# Fitting a nanobody to a Weeksellaceae peptidase domain

Our target was a peptidase S24/S26A/S26B/S26C domain-containing protein from Weeksellaceae: MIKDKETVFFAKVSGDSLSGIGIFDGNLLVIQKGMLPVENDIIVVFLNDEYYVKKYKPSYKRNSSELKEIRLKSENPAYNDLYADENSEFFYWGLVTSNINIFR

And here is the nanobody we started from: QVQLQESGGGLVQAGGSLRLSCAASGSLSSDYNTGWYRQAPGKQREFVAISQIIWANYAGSVKGRFTISRDNAKNTVYLQMNSLEPEDTAVYYCNVVDGLDRYWGQGTQVTVSA

Folding the sequences together gives this model.
């Protein structure tokens, strides 16, 4: 019998690449791991020695459900989008389900 | 705590194959990420293969030759290495990421002779 566990953890935001959707430096993200993301989900990833919080924009190989590339979209126009392919050092850490503003 | 133990390294001729194993002991959730890294003498540790829920990722230099897999019933991760080249000579490290926790094995030596 396969053991089903949902795991939720927290991470503190550093930077402002998602300020356009109200996620600011110092916010506390609620992250759910073990879930497949769908297009437009906000996800936490590691790419090339850096951690990012970005919008998930997958693309697929022609006539296939197999991933070709992931565009990691910023919600702040001051930042460029990032791209990961099957040869990237890329970790999907989890899905951002909410964020917490801490005013004190 | 989680402990990782690699095995299966050794000396092999170019063109040969090896299968590395990484046994995990301790408490892991069912959705941990895993990978293999390697370090040649005098070089920085580099990514080899990563297995995760959405994708399997391989360094360009090993794509098509190496395959990462796992057996969740045994909490064991494998790296099948085919068509080995002398440039694959390194210490290979198993890596597990479970939430914010990151675990490393002790490493296993792979030596590929010409």
């Amino acid at each position: 019998m396969i053991k089903d566990k949902e795991t939720v953890f927290f991470a503190k935001v550093s930077g402002d690449s998602l300020s356009g959707i109200g996620i600011f430096d110092g916010n506390l993200l609620v992250i759910q791991k073990g879930m497949l993301p769908v297009e437009n989900d906000i996800i936490v990833v590691f790419l090339n020695d850096e951690y990012y919080v970005k919008k998930y924009k997958p693309s697929y190989k022609r006539n296939s459900s197999e991933l070709k590339e992931i565009r990691l979209k910023s919600e702040n126009p001051a930042y460029n989008d990032l791209y990961a392919d099957e040869n990237s050092e890329f970790f999907y850490w989890g899905l951002v389900t909410s964020n917490i503003n801490i005013f004190r | 705590q989680v402990q990782l133990q690699e095995s299966g390294g050794g000396l092999v001729q170019a063109g040969g194959s090896l299968r590395l194993s990484c046994a995990a002991s301790g408490s892991l959730s069912s959705d941990y990420n895993t990978g293999w890294y390697r370090q040649a003498p005098g070089k920085q540790r580099e990514f080899v293969a990563i297995s995760q829920i959405i994708w399997a990722n391989y360094a360009g230099s090993v794509k098509g030759r190496f395959t990462i897999s796992r057996d969740n019933a045994k909490n064991t991760v494998y790296l099948q290495m085919n068509s080995l080249e002398p440039e694959d000579t390194a210490v290979y490290y198993c890596n597990v990421v479970d939430g914010l926790d990151r675990y490393w094995g002790q490493g296993t030596q792979v030596t590929v002779s010409a």

Every structure and binding effect I describe was computed, and none was measured in a laboratory. Numbering runs sequentially along each chain, without an antibody scheme.

Let's look at the site. The binder's CDR2 lay against the target's aromatic strand, Phe90 to Trp93, and the acidic loop before it. CDR1 reached target Lys33 and Gly34, while CDR3 covered target Phe9 and Trp93. At each step, a script made swaps in the best binder so far, the current lead.

## Along the aromatic strand

Computationally, the binder carrying S29D, I50Y and D98Y bound less well than the starting design. Binder Ser29 had hydrogen-bonded to target Lys33, and binder Asp98 had formed a salt bridge with it. Both links vanished, and position 50 lost target Glu89, so several losses may have contributed.

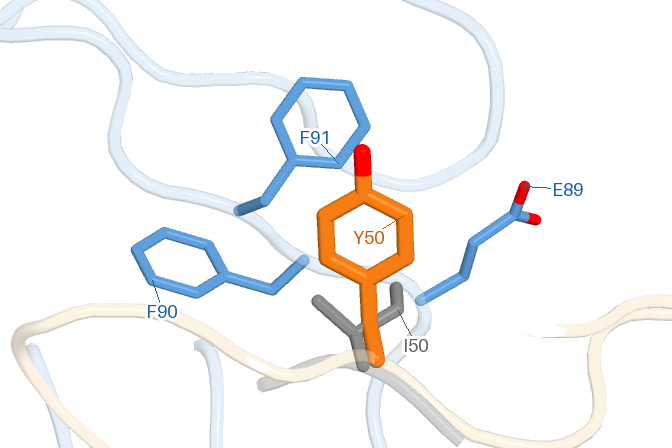
I50Y near target Glu89 and Phe91, with the old side chain gray, the new one orange and target residues blue. Each close-up shows one of several predicted models, with close polar atoms joined by dashes; only those that persist from model to model count as bonds in the text.

When I53Y was introduced, the predicted verdict was severe impairment. The isoleucine had nestled against target Gly34, Leu36 and Tyr92. With tyrosine, the binder could not be placed reliably, suggesting too little room for a ring.

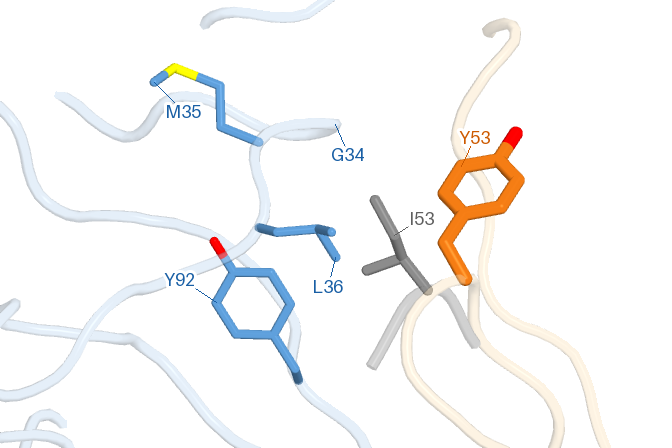
I53Y beside target Gly34, Leu36 and Tyr92.

The bottom line on S30Q, N57Y and R102L was far poorer predicted binding. No dependable complex emerged. Binder Ser30 and Arg102 had only grazed the target, so my suspicion fell on binder Asn57, which had hydrogen-bonded to the backbone of target Asp85.

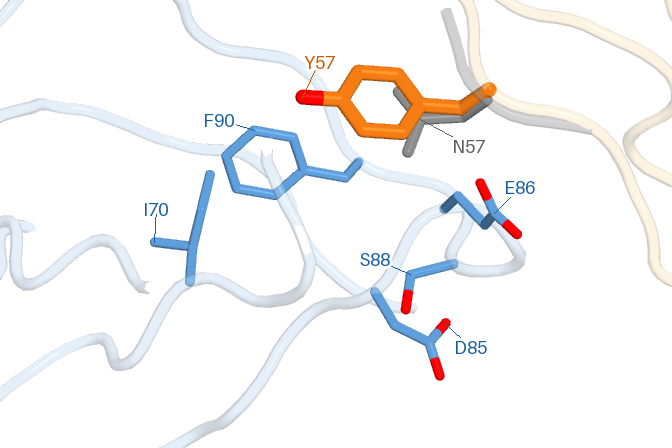
N57Y overlaid on the earlier pose, near target Asp85 and Glu86.

I53A, I54L and N57D, applied together, yielded a much looser binder in the model. The two isoleucines had covered a hydrophobic patch including target Leu36, Pro37 and Tyr92. Reshaping them may have spoiled that fit, or the new aspartate may have been repelled by the acidic loop.

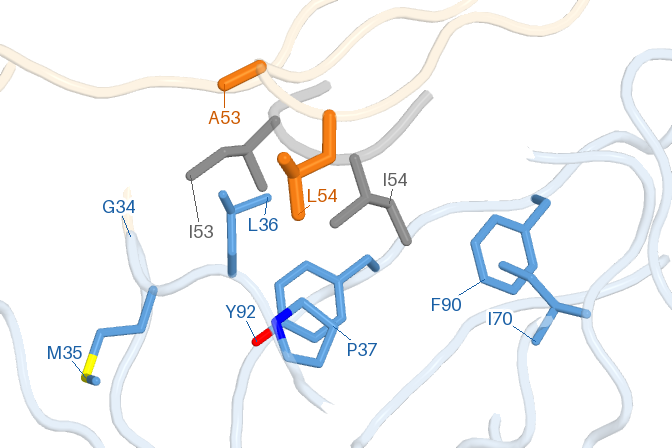
I53A and I54L overlaid on the earlier pose, near target Leu36, Pro37 and Tyr92.

After I54K, the binder showed a large loss in predicted affinity. The isoleucine had rested against target Pro37, Phe90 and Tyr92, where burying a charge would probably be costly.

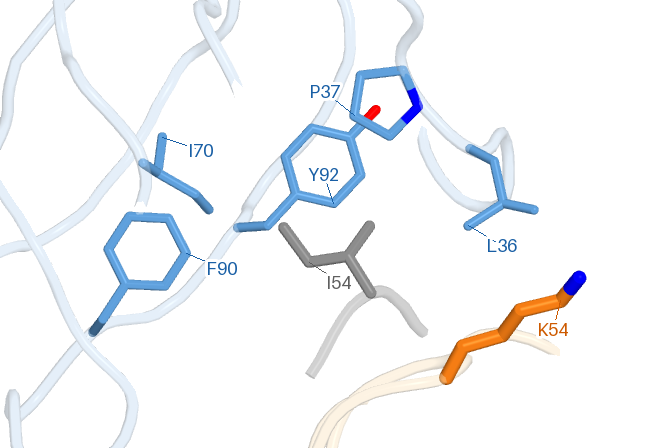
I54K overlaid on the earlier pose, near target Pro37, Phe90 and Tyr92.

Per the model, binding after S29A and V97F moved sharply downward. Alanine could not keep the serine's hydrogen bond to target Lys33, and phenylalanine may have crowded target Phe91 and Trp93, where valine had fitted. The structure was too uncertain to tell.

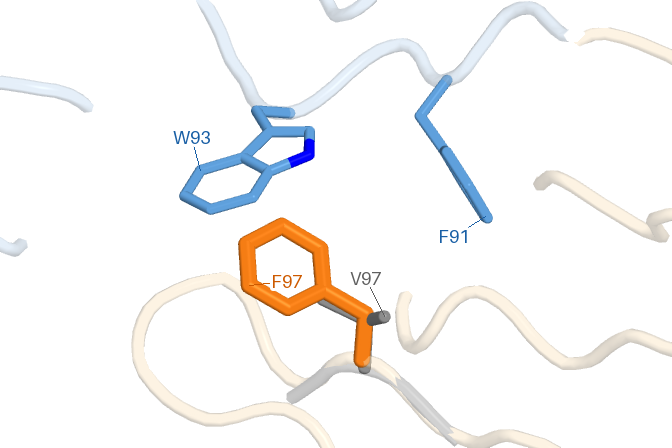
V97F overlaid on the earlier pose, near target Phe91 and Trp93.

## CDR2 and the acidic loop

The binder carrying Q52Y and W55H was computed to bind far less well than the current lead, still our starting design. Binder Gln52 had hydrogen-bonded to the target backbone at Phe90 and Tyr92, while binder Trp55 had spanned a broad surface including target Leu67, Ile70 and Phe90. Losing either arrangement could explain why no convincing complex formed.

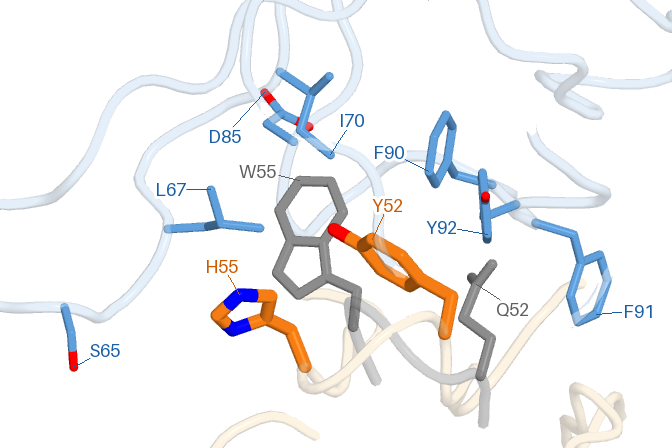
Q52Y and W55H among target Leu67, Ile70, Phe90 and Tyr92.

When A56I was introduced, the predicted verdict was improvement, and this became the current lead. Both side chains merely brushed target Glu86, so the contacts did not explain the gain.

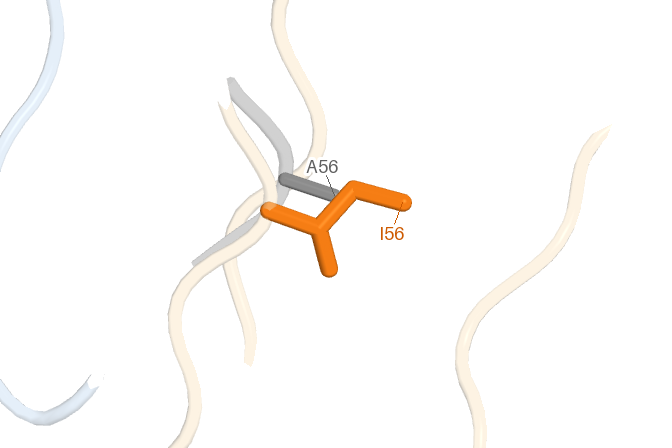
A56I, with no target residue near enough to draw.

The bottom line on D31S, I50L and Y58F was poorer predicted binding. Position 58 kept its backbone bonds and position 50 still met target Glu89. Serine, however, lost the aspartate's hydrogen bond to the backbone of target Gly34, one plausible cost despite contacts gained elsewhere.

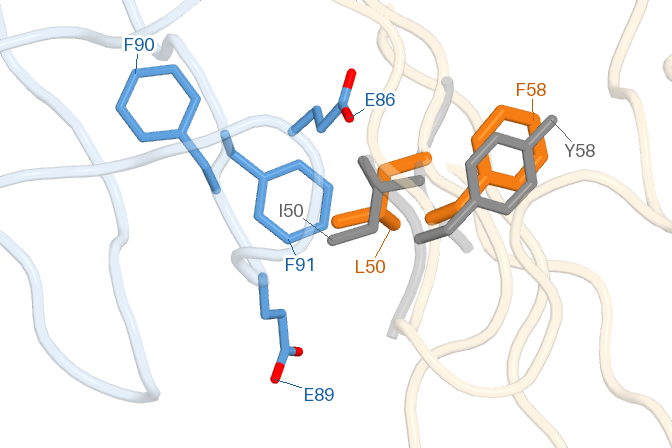
I50L and Y58F near target Glu86, Glu89 and Phe91.

N57E, applied alone, yielded a far looser binder in the model. The asparagine had bonded to the backbone of target Asp85 and leaned on target Glu86. A longer, negative side chain with no hydrogen to donate probably suited this acidic loop poorly.

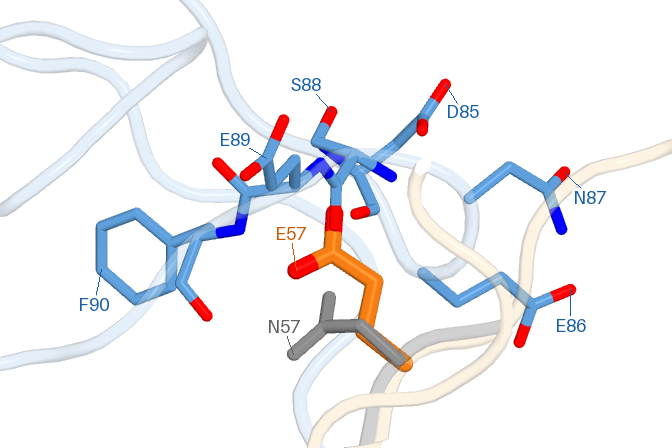
N57E overlaid on the earlier pose, near target Asp85, Glu86 and Glu89.

## The hydrophobic patches on either side of the strand

After N33F and I54G, the binder showed a steep drop in expected affinity. Binder Asn33 had hydrogen-bonded to the backbone of target Tyr92, which a phenyl ring cannot do. Glycine, meanwhile, left no side chain to cover target Pro37, Leu67, Phe90 and Tyr92.

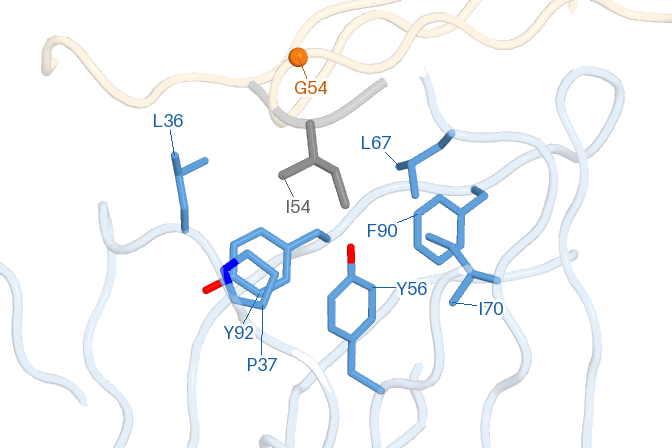
I54G overlaid on the earlier pose, near target Pro37, Leu67, Phe90 and Tyr92.

Per the model, binding after I54A moved far downward. This step isolated the shortening of binder Ile54, and no trustworthy placement remained. A methyl group was apparently too small for that hydrophobic patch.

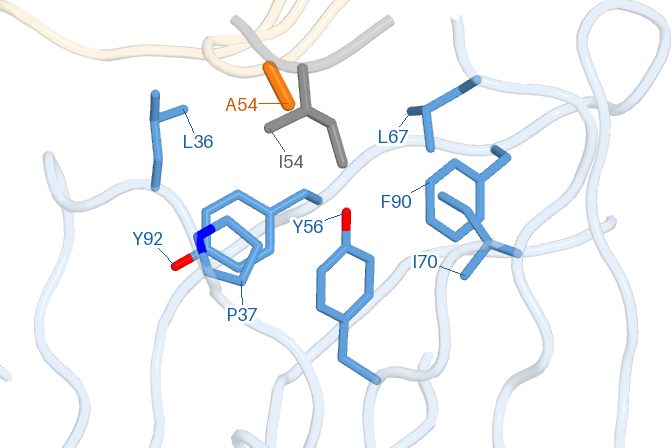
I54A near target Pro37, Leu67, Phe90 and Tyr92.

Computationally, the binder carrying Y58H and R102W bound better than the current lead and replaced it. Where arginine had skimmed the surface, tryptophan settled against target Phe46 and Phe91 and hydrogen-bonded to target Tyr51. Histidine kept the backbone bonds to target Glu86 and Asn87, and binder Asp31 regained a salt bridge with target Lys33. The aromatic contacts offered a plausible explanation, though neither swap was tested alone.

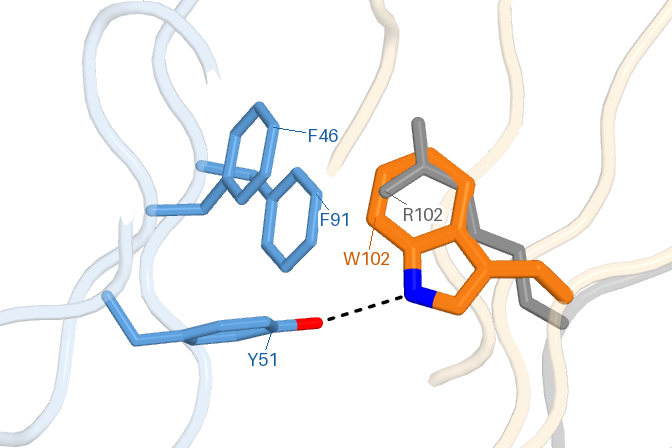
R102W beside target Phe46, Tyr51 and Phe91.

When I50Q and L100M were introduced, the predicted verdict was heavy impairment. Position 50 kept target Phe91 but lost Glu89, and position 100 kept target Trp93 but lost Phe9. Each branched side chain had bridged two target residues, which its more flexible replacement seemed unable to do.

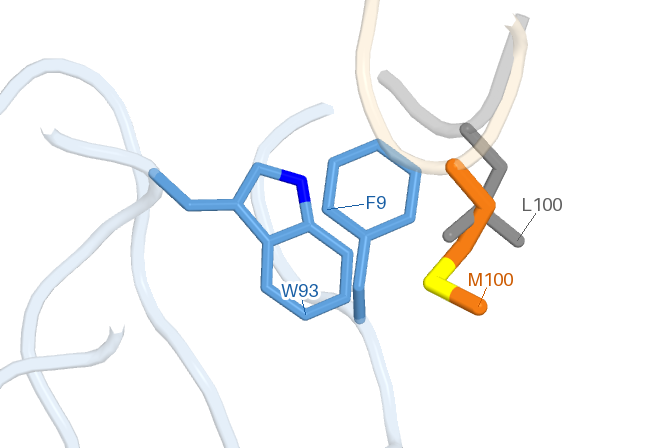
L100M near target Phe9 and Trp93.

The bottom line on S30W, I53F and N57H was much poorer predicted binding. Binder Ser30 had no lasting contact to lose. A ring at position 53 may again have crowded target Leu36 and Tyr92, or histidine may have broken the bond to target Asp85, but no reliable structure settled the question.

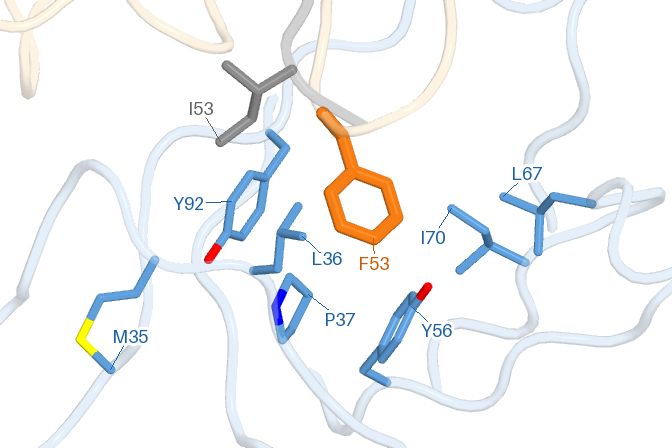
I53F near target Leu36, Pro37 and Tyr92.

N33V, I53V and W102K, applied together, yielded a tighter binder in the model, and all three were carried forward. Binder Val33 still touched target Phe91, but binder Val53 retained only target Leu36, and lysine gave up the tryptophan's contacts. Those losses did not explain the improvement.

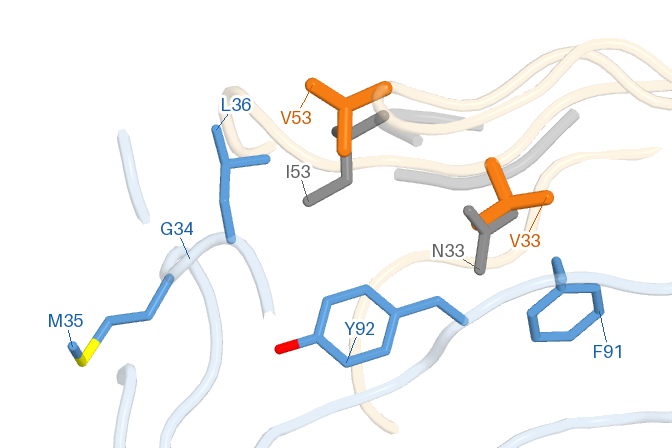
N33V and I53V near target Leu36, Phe91 and Tyr92.

## Around target Phe90 and Phe91

After V33R, Q52G and H58Y, the binder showed a loss in predicted affinity relative to the current lead. Arginine still met target Phe91, but glycine lost the glutamine's hydrogen bond to the backbone of target Tyr92, and position 58 lost its bond to target Asn87. Since earlier leads had carried Tyr58, the other two swaps seemed likelier causes.

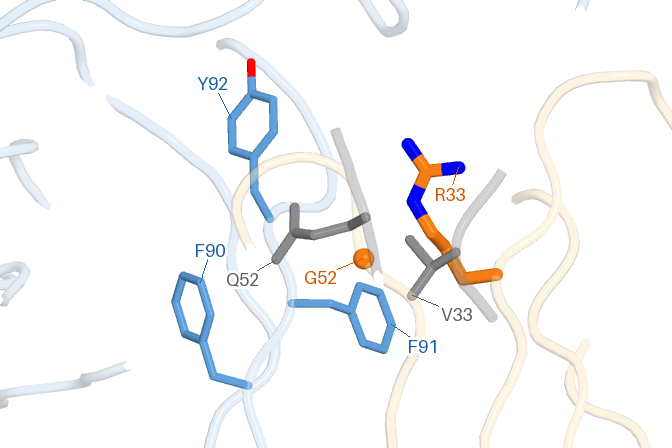
Q52G and V33R beside target Phe90, Phe91 and Tyr92.

Per the model, binding after S27D, W55Y and V97Y moved steeply downward. Binder Ser27 had been peripheral, near target Lys3 and Lys5. Tyrosine may have been too small to cover the tryptophan's broad footprint, or too bulky to replace valine against target Phe91. The binder's placement was left uncertain.

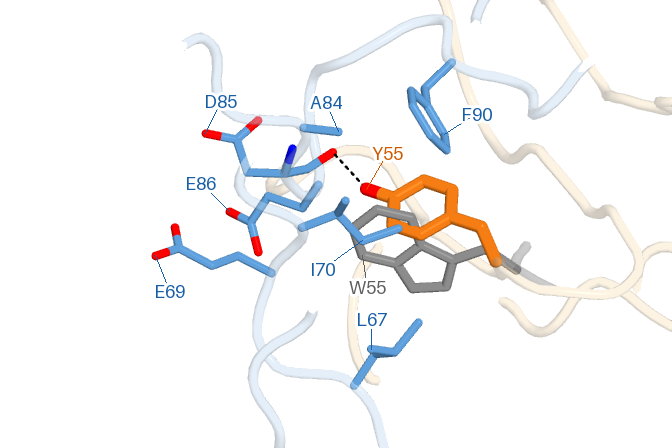
W55Y among target Leu67, Ile70, Glu86 and Phe90.

## The whole interface

The best design carried N33V, I53V, A56I, Y58H and R102K, and was predicted to bind far better than the start, in a confidently modelled complex. Here is its sequence: QVQLQESGGGLVQAGGSLRLSCAASGSLSSDYVTGWYRQAPGKQREFVAISQVIWINHAGSVKGRFTISRDNAKNTVYLQMNSLEPEDTAVYYCNVVDGLDKYWGQGTQVTVSA

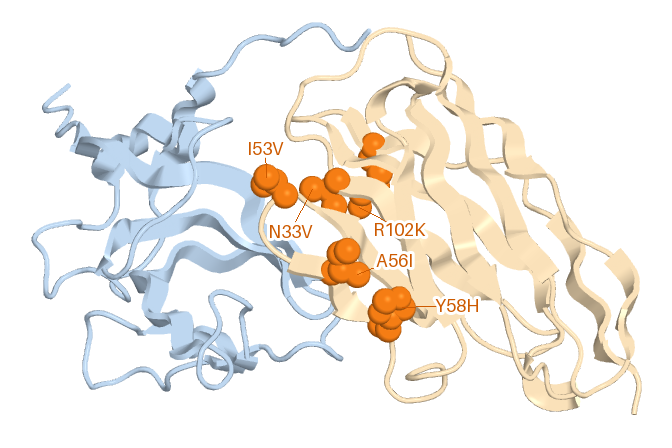
The final complex, with the target pale blue, the binder pale orange and side chains that differ from the start as orange spheres.

So what did this target want? The predictions favored a binder anchored by CDR2: a compact, branched side chain at 53, isoleucine at 54 and a broad tryptophan at 55. Around these, the neutral amides of binder Gln52 and Asn57 bonded to the target's backbone. Single swaps supported positions 53, 54 and 57 most directly, along with isoleucine at 56, whose benefit went unexplained.

Elsewhere, the favored binder kept branched hydrophobic residues at 33, 50, 97 and 100 against the target's aromatics, and Asp31 beside target Lys33. Position 58 bonded through its backbone, and position 102 needed no steady contact. The predictions argued against rings at 53, charge or shortening at 54, and negative charge at 57. More tentatively, because those swaps never came alone, they also argued against smaller rings at 55 and aromatics at 97.